# Fitting a nanobody to a Pseudomonas SMI1/KNR4 family protein

The site on this Pseudomonas SMI1/KNR4 family protein mixes aromatic rings with acidic side chains and polar backbone groups. A binder has to cover the oily surfaces without stranding the polar groups away from water.

Target sequence: MTPEQFLAKVAFVKQRQPAWFMAQDPDCATLQAVHEAEQSLGVKLPAPYVLFATRLNAGYFAFINLFSVAPDSDWNIVARNAEFDLPDDIVAFSDDGTGGYHAFRIDNGCCLEQVVYHDTDTGETLDTGQGFFDFVIEHAFQPEYFGLQLP

Starting nanobody: QVQLVESGGGLVQAGGSLRLACIASGRTDSIILVAWFRQAPGKEREFVAAIMAARDITYYGESVKGRFTISRDNAKNTVYLQMNRLKPEDTAVYFCAADAASTDGPYPGKRYWFWGQGTQVTVSS

Modelled complex:
Amino acid sequence: MTPEQFLAKVAFVKQRQPAWFMAQDPDCATLQAVHEAEQSLGVKLPAPYVLFATRLNAGYFAFINLFSVAPDSDWNIVARNAEFDLPDDIVAFSDDGTGGYHAFRIDNGCCLEQVVYHDTDTGETLDTGQGFFDFVIEHAFQPEYFGLQLP
Amino acid sequence: QVQLVESGGGLVQAGGSLRLACIASGRTDSIILVAWFRQAPGKEREFVAAIMAARDITYYGESVKGRFTISRDNAKNTVYLQMNRLKPEDTAVYFCAADAASTDGPYPGKRYWFWGQGTQVTVSS
Repeated sequence: MTPEQFLAKVAFVKQRQPAWFMAQDPDCATLQAVHEAEQSLGVKLPAPYVLFATRLNAGYFAFINLFSVAPDSDWNIVARNAEFDLPDDIVAFSDDGTGGYHAFRIDNGCCLEQVVYHDTDTGETLDTGQGFFDFVIEHAFQPEYFGLQLP
Repeated sequence: QVQLVESGGGLVQAGGSLRLACIASGRTDSIILVAWFRQAPGKEREFVAAIMAARDITYYGESVKGRFTISRDNAKNTVYLQMNRLKPEDTAVYFCAADAASTDGPYPGKRYWFWGQGTQVTVSS
């Protein structure tokens, strides 16, 4: 999915279900906040996540919790990753509230854009087979369950 | 697996109130959120309200905001929908739904929706 396709799908859902976006952070993050988060994490964040963080509002993004790079966010990605006992080779970007985390795998100081799921109860990390944009559209909006025909 | 049973539907006069309950059973520790939807004859299913299982974050459809309140009682595995100042246009079948992580999908934590059978709410003029 391209950045343009992703943003068009988000705009379509926001128009039809504005109530799903009432629990987000008030502002998107700055590019400087991205760089500071990358420095603190010691990794480069994937381009699709950076687009999300700087163009859209994090926090509760419809029905999923998406972490922010903003230092004043309750869902700051640096703070949340420091709080959890996660493997050294992932950066979590979403907490499902059940002890599971969606994350990016780290390869040579760079986050891959493919989404993995880490279950803290089992200690397992498994590939979801999705990129970040596809993950967000499916998990935040669940179009087949809500009858949404996304553009 | 999660199973949901709705109760509390019925006939009420306009301006009245009803309280719906959604009782969850099975793997309730896998529930991420619980939502209410409604469907009137000949209309598409409409989002009504949702509550996150792990946090007190609630969402309301524009047509019900200020009149309906969603809440939960974790000790009873129950989510409530308090419906006040009911209008004839609130007449619908109300469905409880749960969004839950599952171990049966292609990976642990893939989210699935589970639905109740629905309860009729009828608001007379």

Residues are numbered sequentially along each chain, not by an antibody scheme. All structures and outcomes here are computed predictions, with no experiment behind them. Each variant is built on the working design, the best so far, and compared with it.

## The three binding loops

Versus the starting design, the variant with D29Q in CDR1 and Y112F in CDR3 is probably the stronger binder. The edits remove a negative charge and a hydroxyl. Before and after, position 29 only grazes target Thr98 and position 112 only grazes target Tyr145, so the contacts do not explain the gain. Both edits are kept.

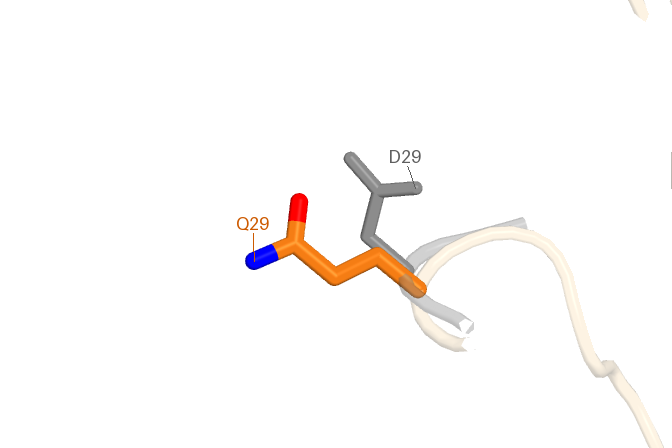
D29Q is shown with the old side chain gray and the new one orange; target residues, blue in these close-ups, are too distant to appear. Here and below, any dashes link polar atoms that lie close in one sampled model; some don't hold up in repeat predictions, and the text doesn't count them.

With I32D in CDR1 and R55Y in CDR2, predicted binding goes down sharply. Ile32 rests against target Asp96, while Arg55 hydrogen-bonds to target Tyr60 and lies against it and Trp75. Neither replacement holds a steady contact, and the nanobody docks differently. Placing an aspartate near target Asp96 may cause repulsion.

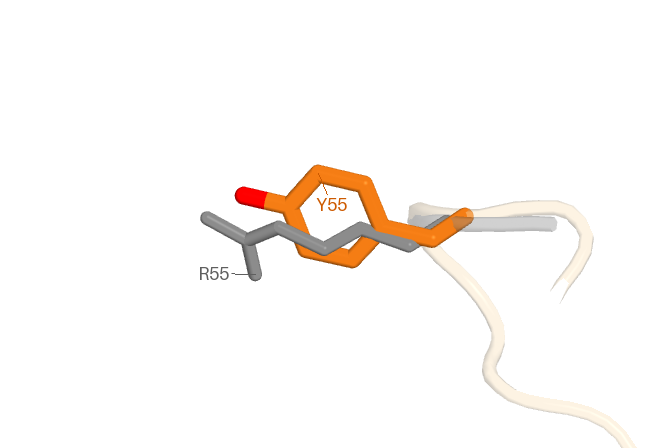
R55Y is shown with the old binder laid onto the new pose and no target residue close enough to draw.

Once Y59F in CDR2 and D99Q in CDR3 are made, the nanobody is predicted to bind more tightly. Phe59 gives up tyrosine's contact with target Ala23 and its hydrogen bond to the target Ala62 backbone, but still nestles against target Trp20, Ala62 and Phe63. Gln99 keeps aspartate's hydrogen bond to target Gln142 without the charge. The pair may lower the cost of shedding water, and both carry forward.

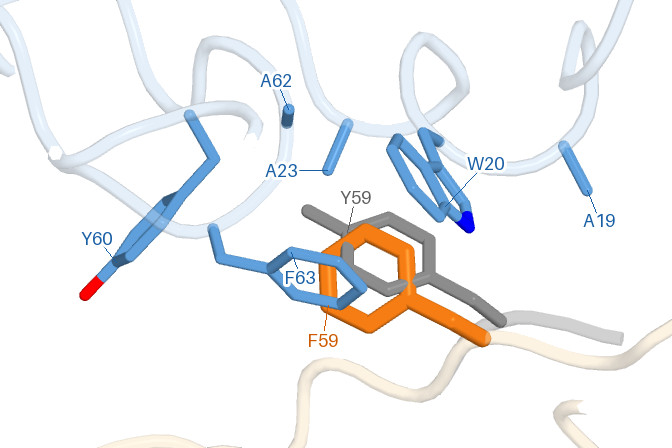
Y59F is shown among target Ala19, Trp20, Ala23, Tyr60, Ala62 and Phe63.

## CDR3 and its neighbours

The pairing of A50V in CDR2 with R111F in CDR3 appears detrimental to predicted binding. Val50 presses on target Phe63, which alanine only brushes. Phe111 keeps arginine's contact with target His139 and adds Ile64, but cannot donate the hydrogen bond to the target Phe63 backbone. The extra packing may not repay that loss, and the working design stands.

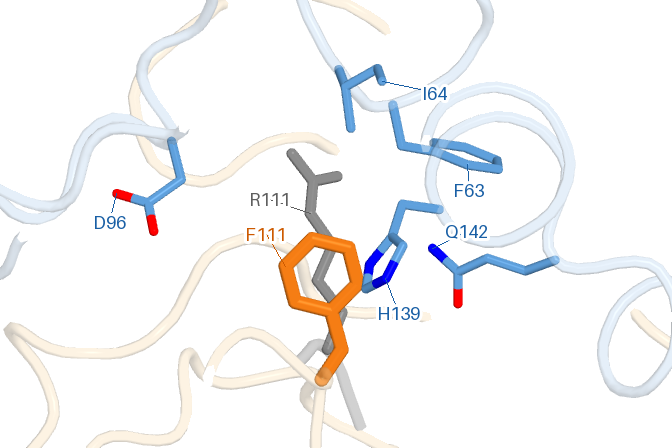
R111F is shown with target Phe63, Ile64, Asp96, His139 and Gln142.

Per the model, S30H in CDR1 with G109P and K110R in CDR3 probably impairs recognition of the target. Position 30 stays marginal. Gly109 skims target His102, Tyr117 and His139, whereas Pro109 settles on target Tyr117 and Leu126, which binder Pro108 leaves for target Thr128. Arg110 loses lysine's salt bridge to target Glu138, so preserving a charge need not preserve its pairing.

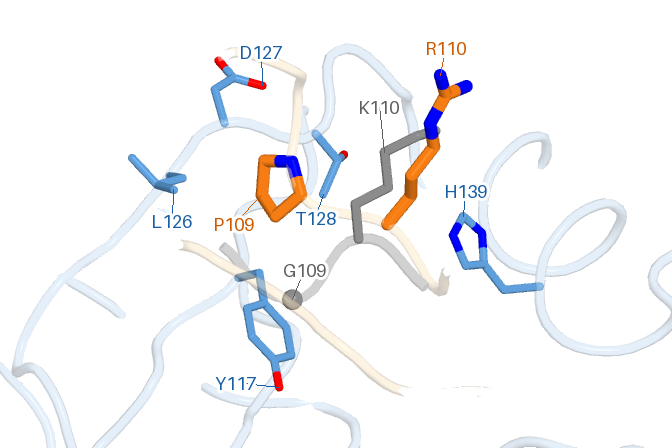
G109P and K110R are shown near target Tyr117, Leu126, Thr128 and His139, with the old binder laid onto the new pose.

Our model suggests that Q29D in CDR1 with G105R and P106E in CDR3 enhances recognition. Where glycine has no steady contact, Arg105 forms a salt bridge with target Glu124 and lies along target Leu126, a plausible source of the gain. Position 106 stays off the target, and the restored Asp29 only grazes target Thr98. Binder Ala54 also meets target Gly97. All three edits enter the working design.

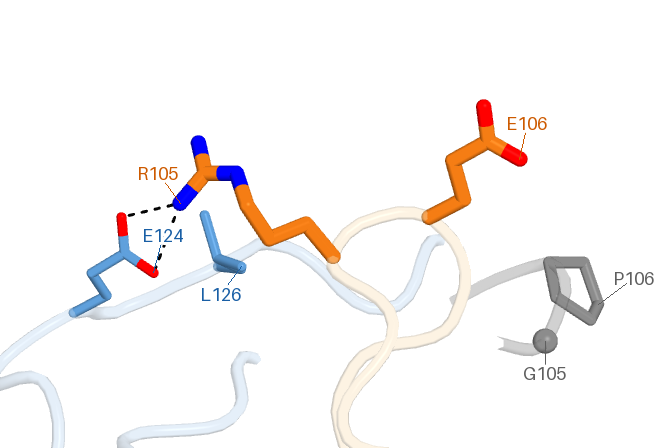
G105R and P106E are shown with target Glu124 and Leu126, with the old binder laid onto the new pose.

## CDR2 and the aromatic patch

Versus the working design, the CDR2 variant with A54S, R55K and I57K is probably the weaker binder. Ser54 still meets target Gly97, and Lys57 still meets target Ala23 and Tyr60. Lys55 keeps target Trp75 but loses Tyr60, and like arginine it sits near positive target Arg80. Lysine lacks arginine's flat end for stacking, and charge at 57 may suit a nonpolar spot poorly.

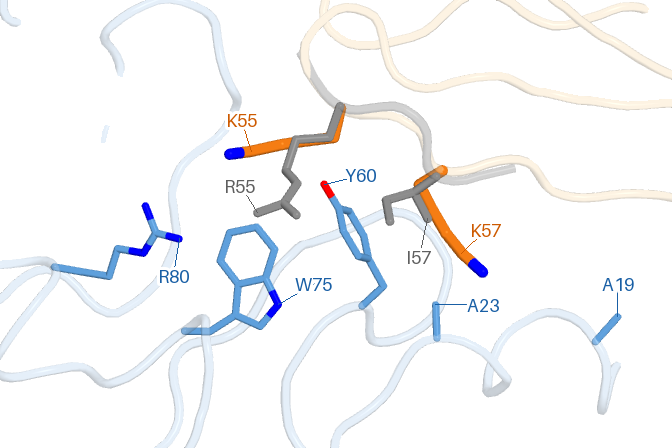
R55K and I57K are shown with target Ala19, Ala23, Tyr60, Trp75 and Arg80.

With F59V in CDR2 and A101H in CDR3, modelled binding drops steeply. Valine reaches target Trp20 but loses Ala62 and Phe63. His101 hydrogen-bonds to target Asp96, Thr98 and Tyr117, which alanine merely skirts, yet binder Arg55 and Arg105 lose packing elsewhere. New hydrogen bonds do not guarantee a better interface.

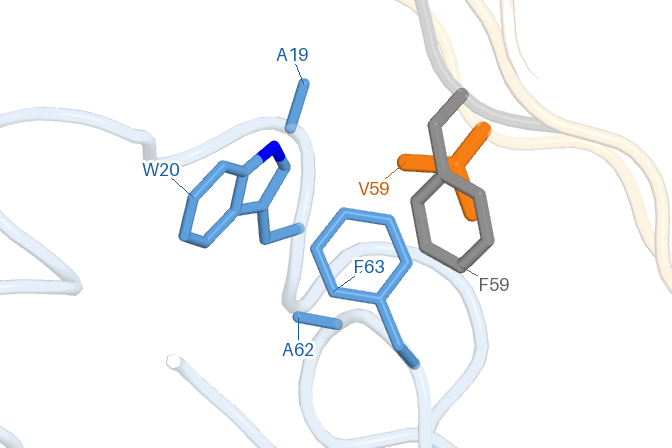
F59V is shown with target Ala19, Trp20, Ala62 and Phe63.

With A50I in CDR2 and G109Y in CDR3 in place, the nanobody is expected to bind far more loosely. Both turn glancing contacts into packing, Ile50 on target Phe63 and Tyr109 on target Tyr117 and Thr128. Meanwhile binder Phe59 loses target Ala62, and Arg105 loses target Glu124 and Leu126. The added bulk may displace established contacts.

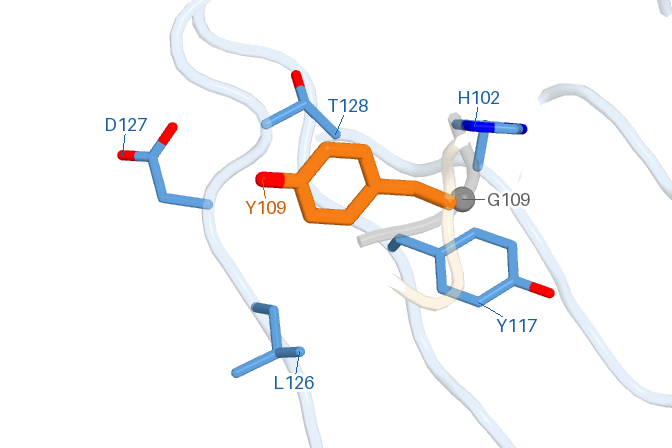
G109Y is shown with target His102, Tyr117, Leu126, Asp127 and Thr128.

The combination of F59M in CDR2 with R105I and R111Y in CDR3 appears unfavorable for predicted binding. Met59 keeps target Trp20 and Ala62 but loses Phe63. Ile105 cannot pair with target Glu124 and hardly reaches Leu126. Tyr111 trades the backbone hydrogen bond for packing on target Ile64, Asp96, His102 and His139. Polar contacts gained by binder Arg55 and Gly109 seem not to compensate.

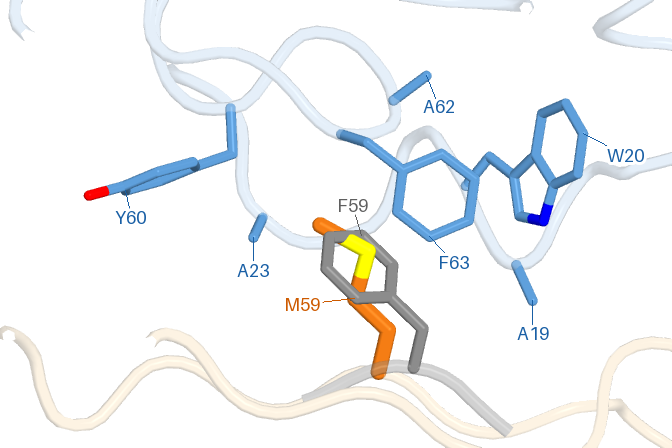
F59M is shown with target Ala19, Trp20, Ala23, Tyr60, Ala62 and Phe63.

Per the model, A50F in CDR2 with G109H in CDR3 probably impairs recognition severely. Rings replace small residues that scarcely meet the target: Phe50 covers target Ala62 and Phe63, and His109 covers target Tyr117 and Thr128. Binder Phe59 loses target Phe63 and picks up Ala19, suggesting that positions 50 and 59 compete for the same surface.

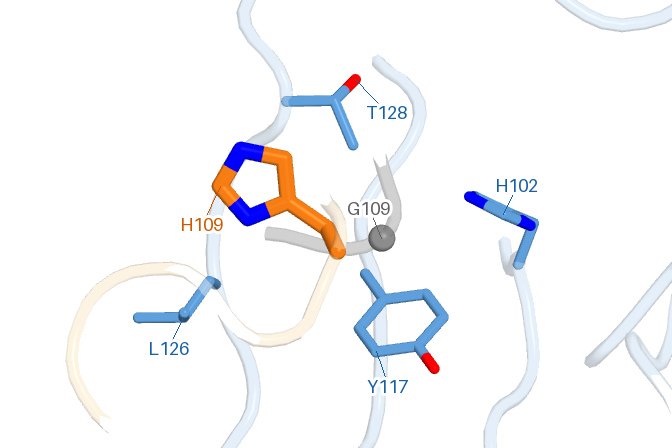
G109H is shown with target His102, Tyr117, Leu126 and Thr128.

## The polar surface and its borders

Our model suggests that D29S in CDR1 with R105G in CDR3 hinders recognition. Position 29 again only grazes target Thr98. Gly105 gives up target Glu124 and Leu126, and binder Lys110 loses its salt bridge to target Glu138. This supports a contribution from Arg105, though the edit is not isolated.

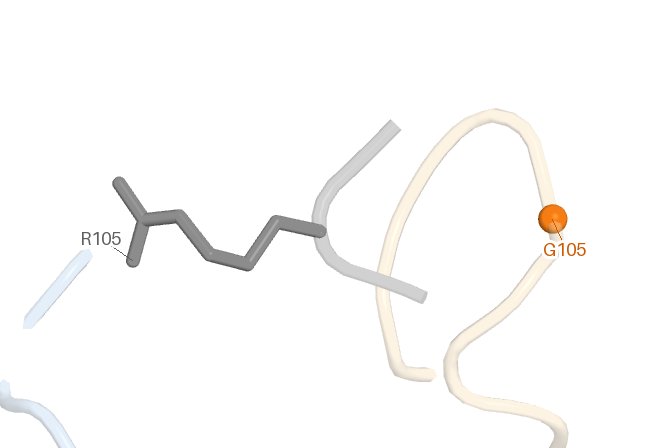
R105G is shown with the old binder laid onto the new pose and no target residue close enough to draw.

Versus the working design, the variant with I32Y in CDR1 and Q99L in CDR3 is probably a much weaker binder. Tyr32 keeps isoleucine's packing on target Asp96, adds a hydrogen bond to it and reaches target Thr98. Leu99 touches target Gln142 but cannot hydrogen-bond as glutamine does, which may leave that polar group poorly satisfied.

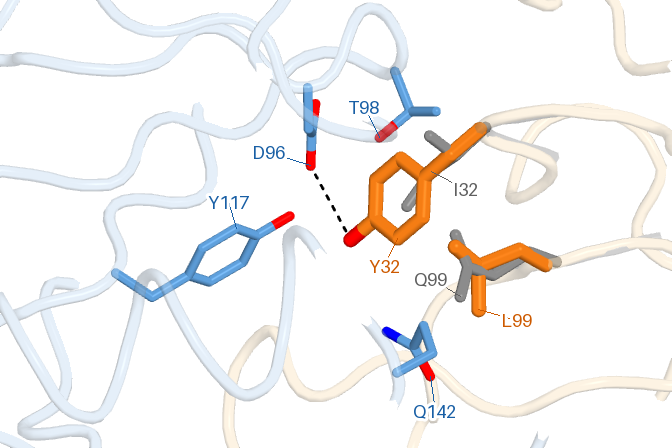
I32Y and Q99L are shown with target Asp96, Thr98, Tyr117 and Gln142.

With F59Y in CDR2 and G109Y in CDR3, computed binding goes down. Tyr59 regains target Ala23 and the hydrogen bond to the target Ala62 backbone. Tyr109 again lies on target Tyr117 and Thr128, while binder Ile32, Arg105 and Lys110 lose target Asp96, Leu126 and Glu138, respectively. The penalty is milder than when G109Y accompanies A50I, hinting that bulk at 50 costs more than a hydroxyl at 59.

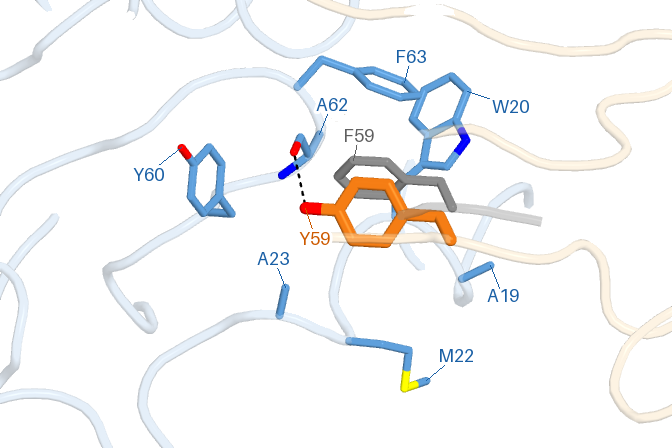
F59Y is shown with target Ala19, Trp20, Met22, Ala23, Tyr60, Ala62 and Phe63.

Once F59P in CDR2 and G109N in CDR3 are made, the nanobody is predicted to bind much more loosely. Pro59 leaves the aromatic patch and only brushes target Ala19. Asn109 goes beyond glycine's light touch to hydrogen-bond with target Gln130 and His139, but binder Arg105 loses its packing, Lys110 its salt bridge and Arg111 its backbone hydrogen bond. Both loops seem disturbed.

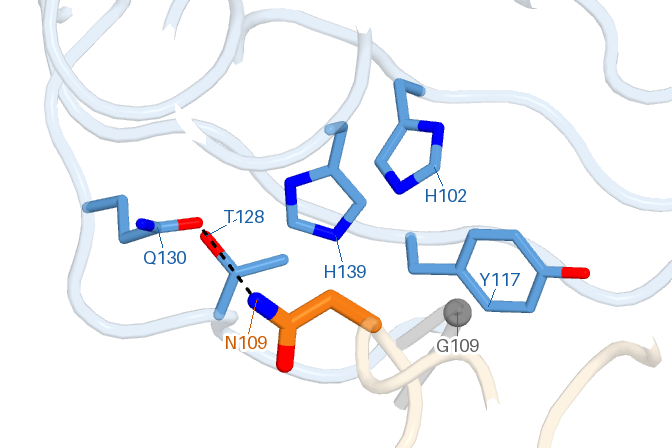
G109N is shown with target His102, Tyr117, Thr128, Gln130 and His139.

## What the target wants

The best design carries Y59F, D99Q, G105R, P106E and Y112F. Its modelled interface is confident, and its predicted binding is far better than that of the starting nanobody.

Final sequence: QVQLVESGGGLVQAGGSLRLACIASGRTDSIILVAWFRQAPGKEREFVAAIMAARDITFYGESVKGRFTISRDNAKNTVYLQMNRLKPEDTAVYFCAAQAASTDREYPGKRFWFWGQGTQVTVSS

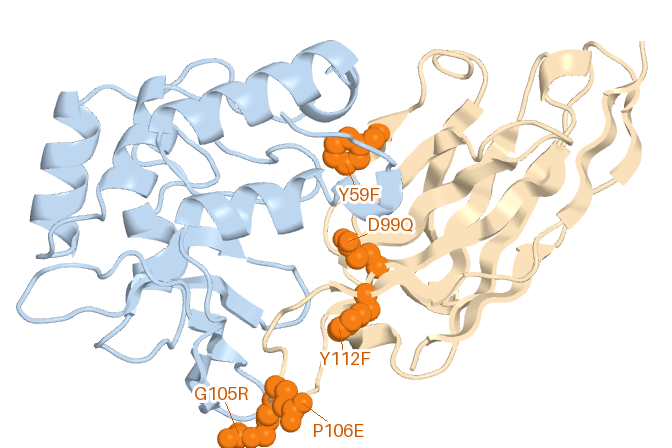
The final complex shows the target in pale blue, the binder in pale orange and side chains that differ from the start as orange spheres.

Because edits come in groups, individual preferences remain inferences. The predictions favor an aromatic ring at binder position 59, preferably phenylalanine, against target Trp20, Ala62 and Phe63. They also favor Arg55 and Ile57 on target Tyr60, and Ile32 against target Asp96. Binder Phe37, Phe47 and Trp113, never varied, cover target Phe146.

In CDR3, the predictions favor well-placed polar partners: Gln99 for target Gln142, Arg105 for target Glu124, Lys110 for target Glu138 and Arg111 for the target Phe63 backbone. They disfavor enlarging binder Ala50 or Gly109, giving up the ring at 59, and trading these polar partners for oily bulk. On this surface, a new contact often comes at the expense of an existing one.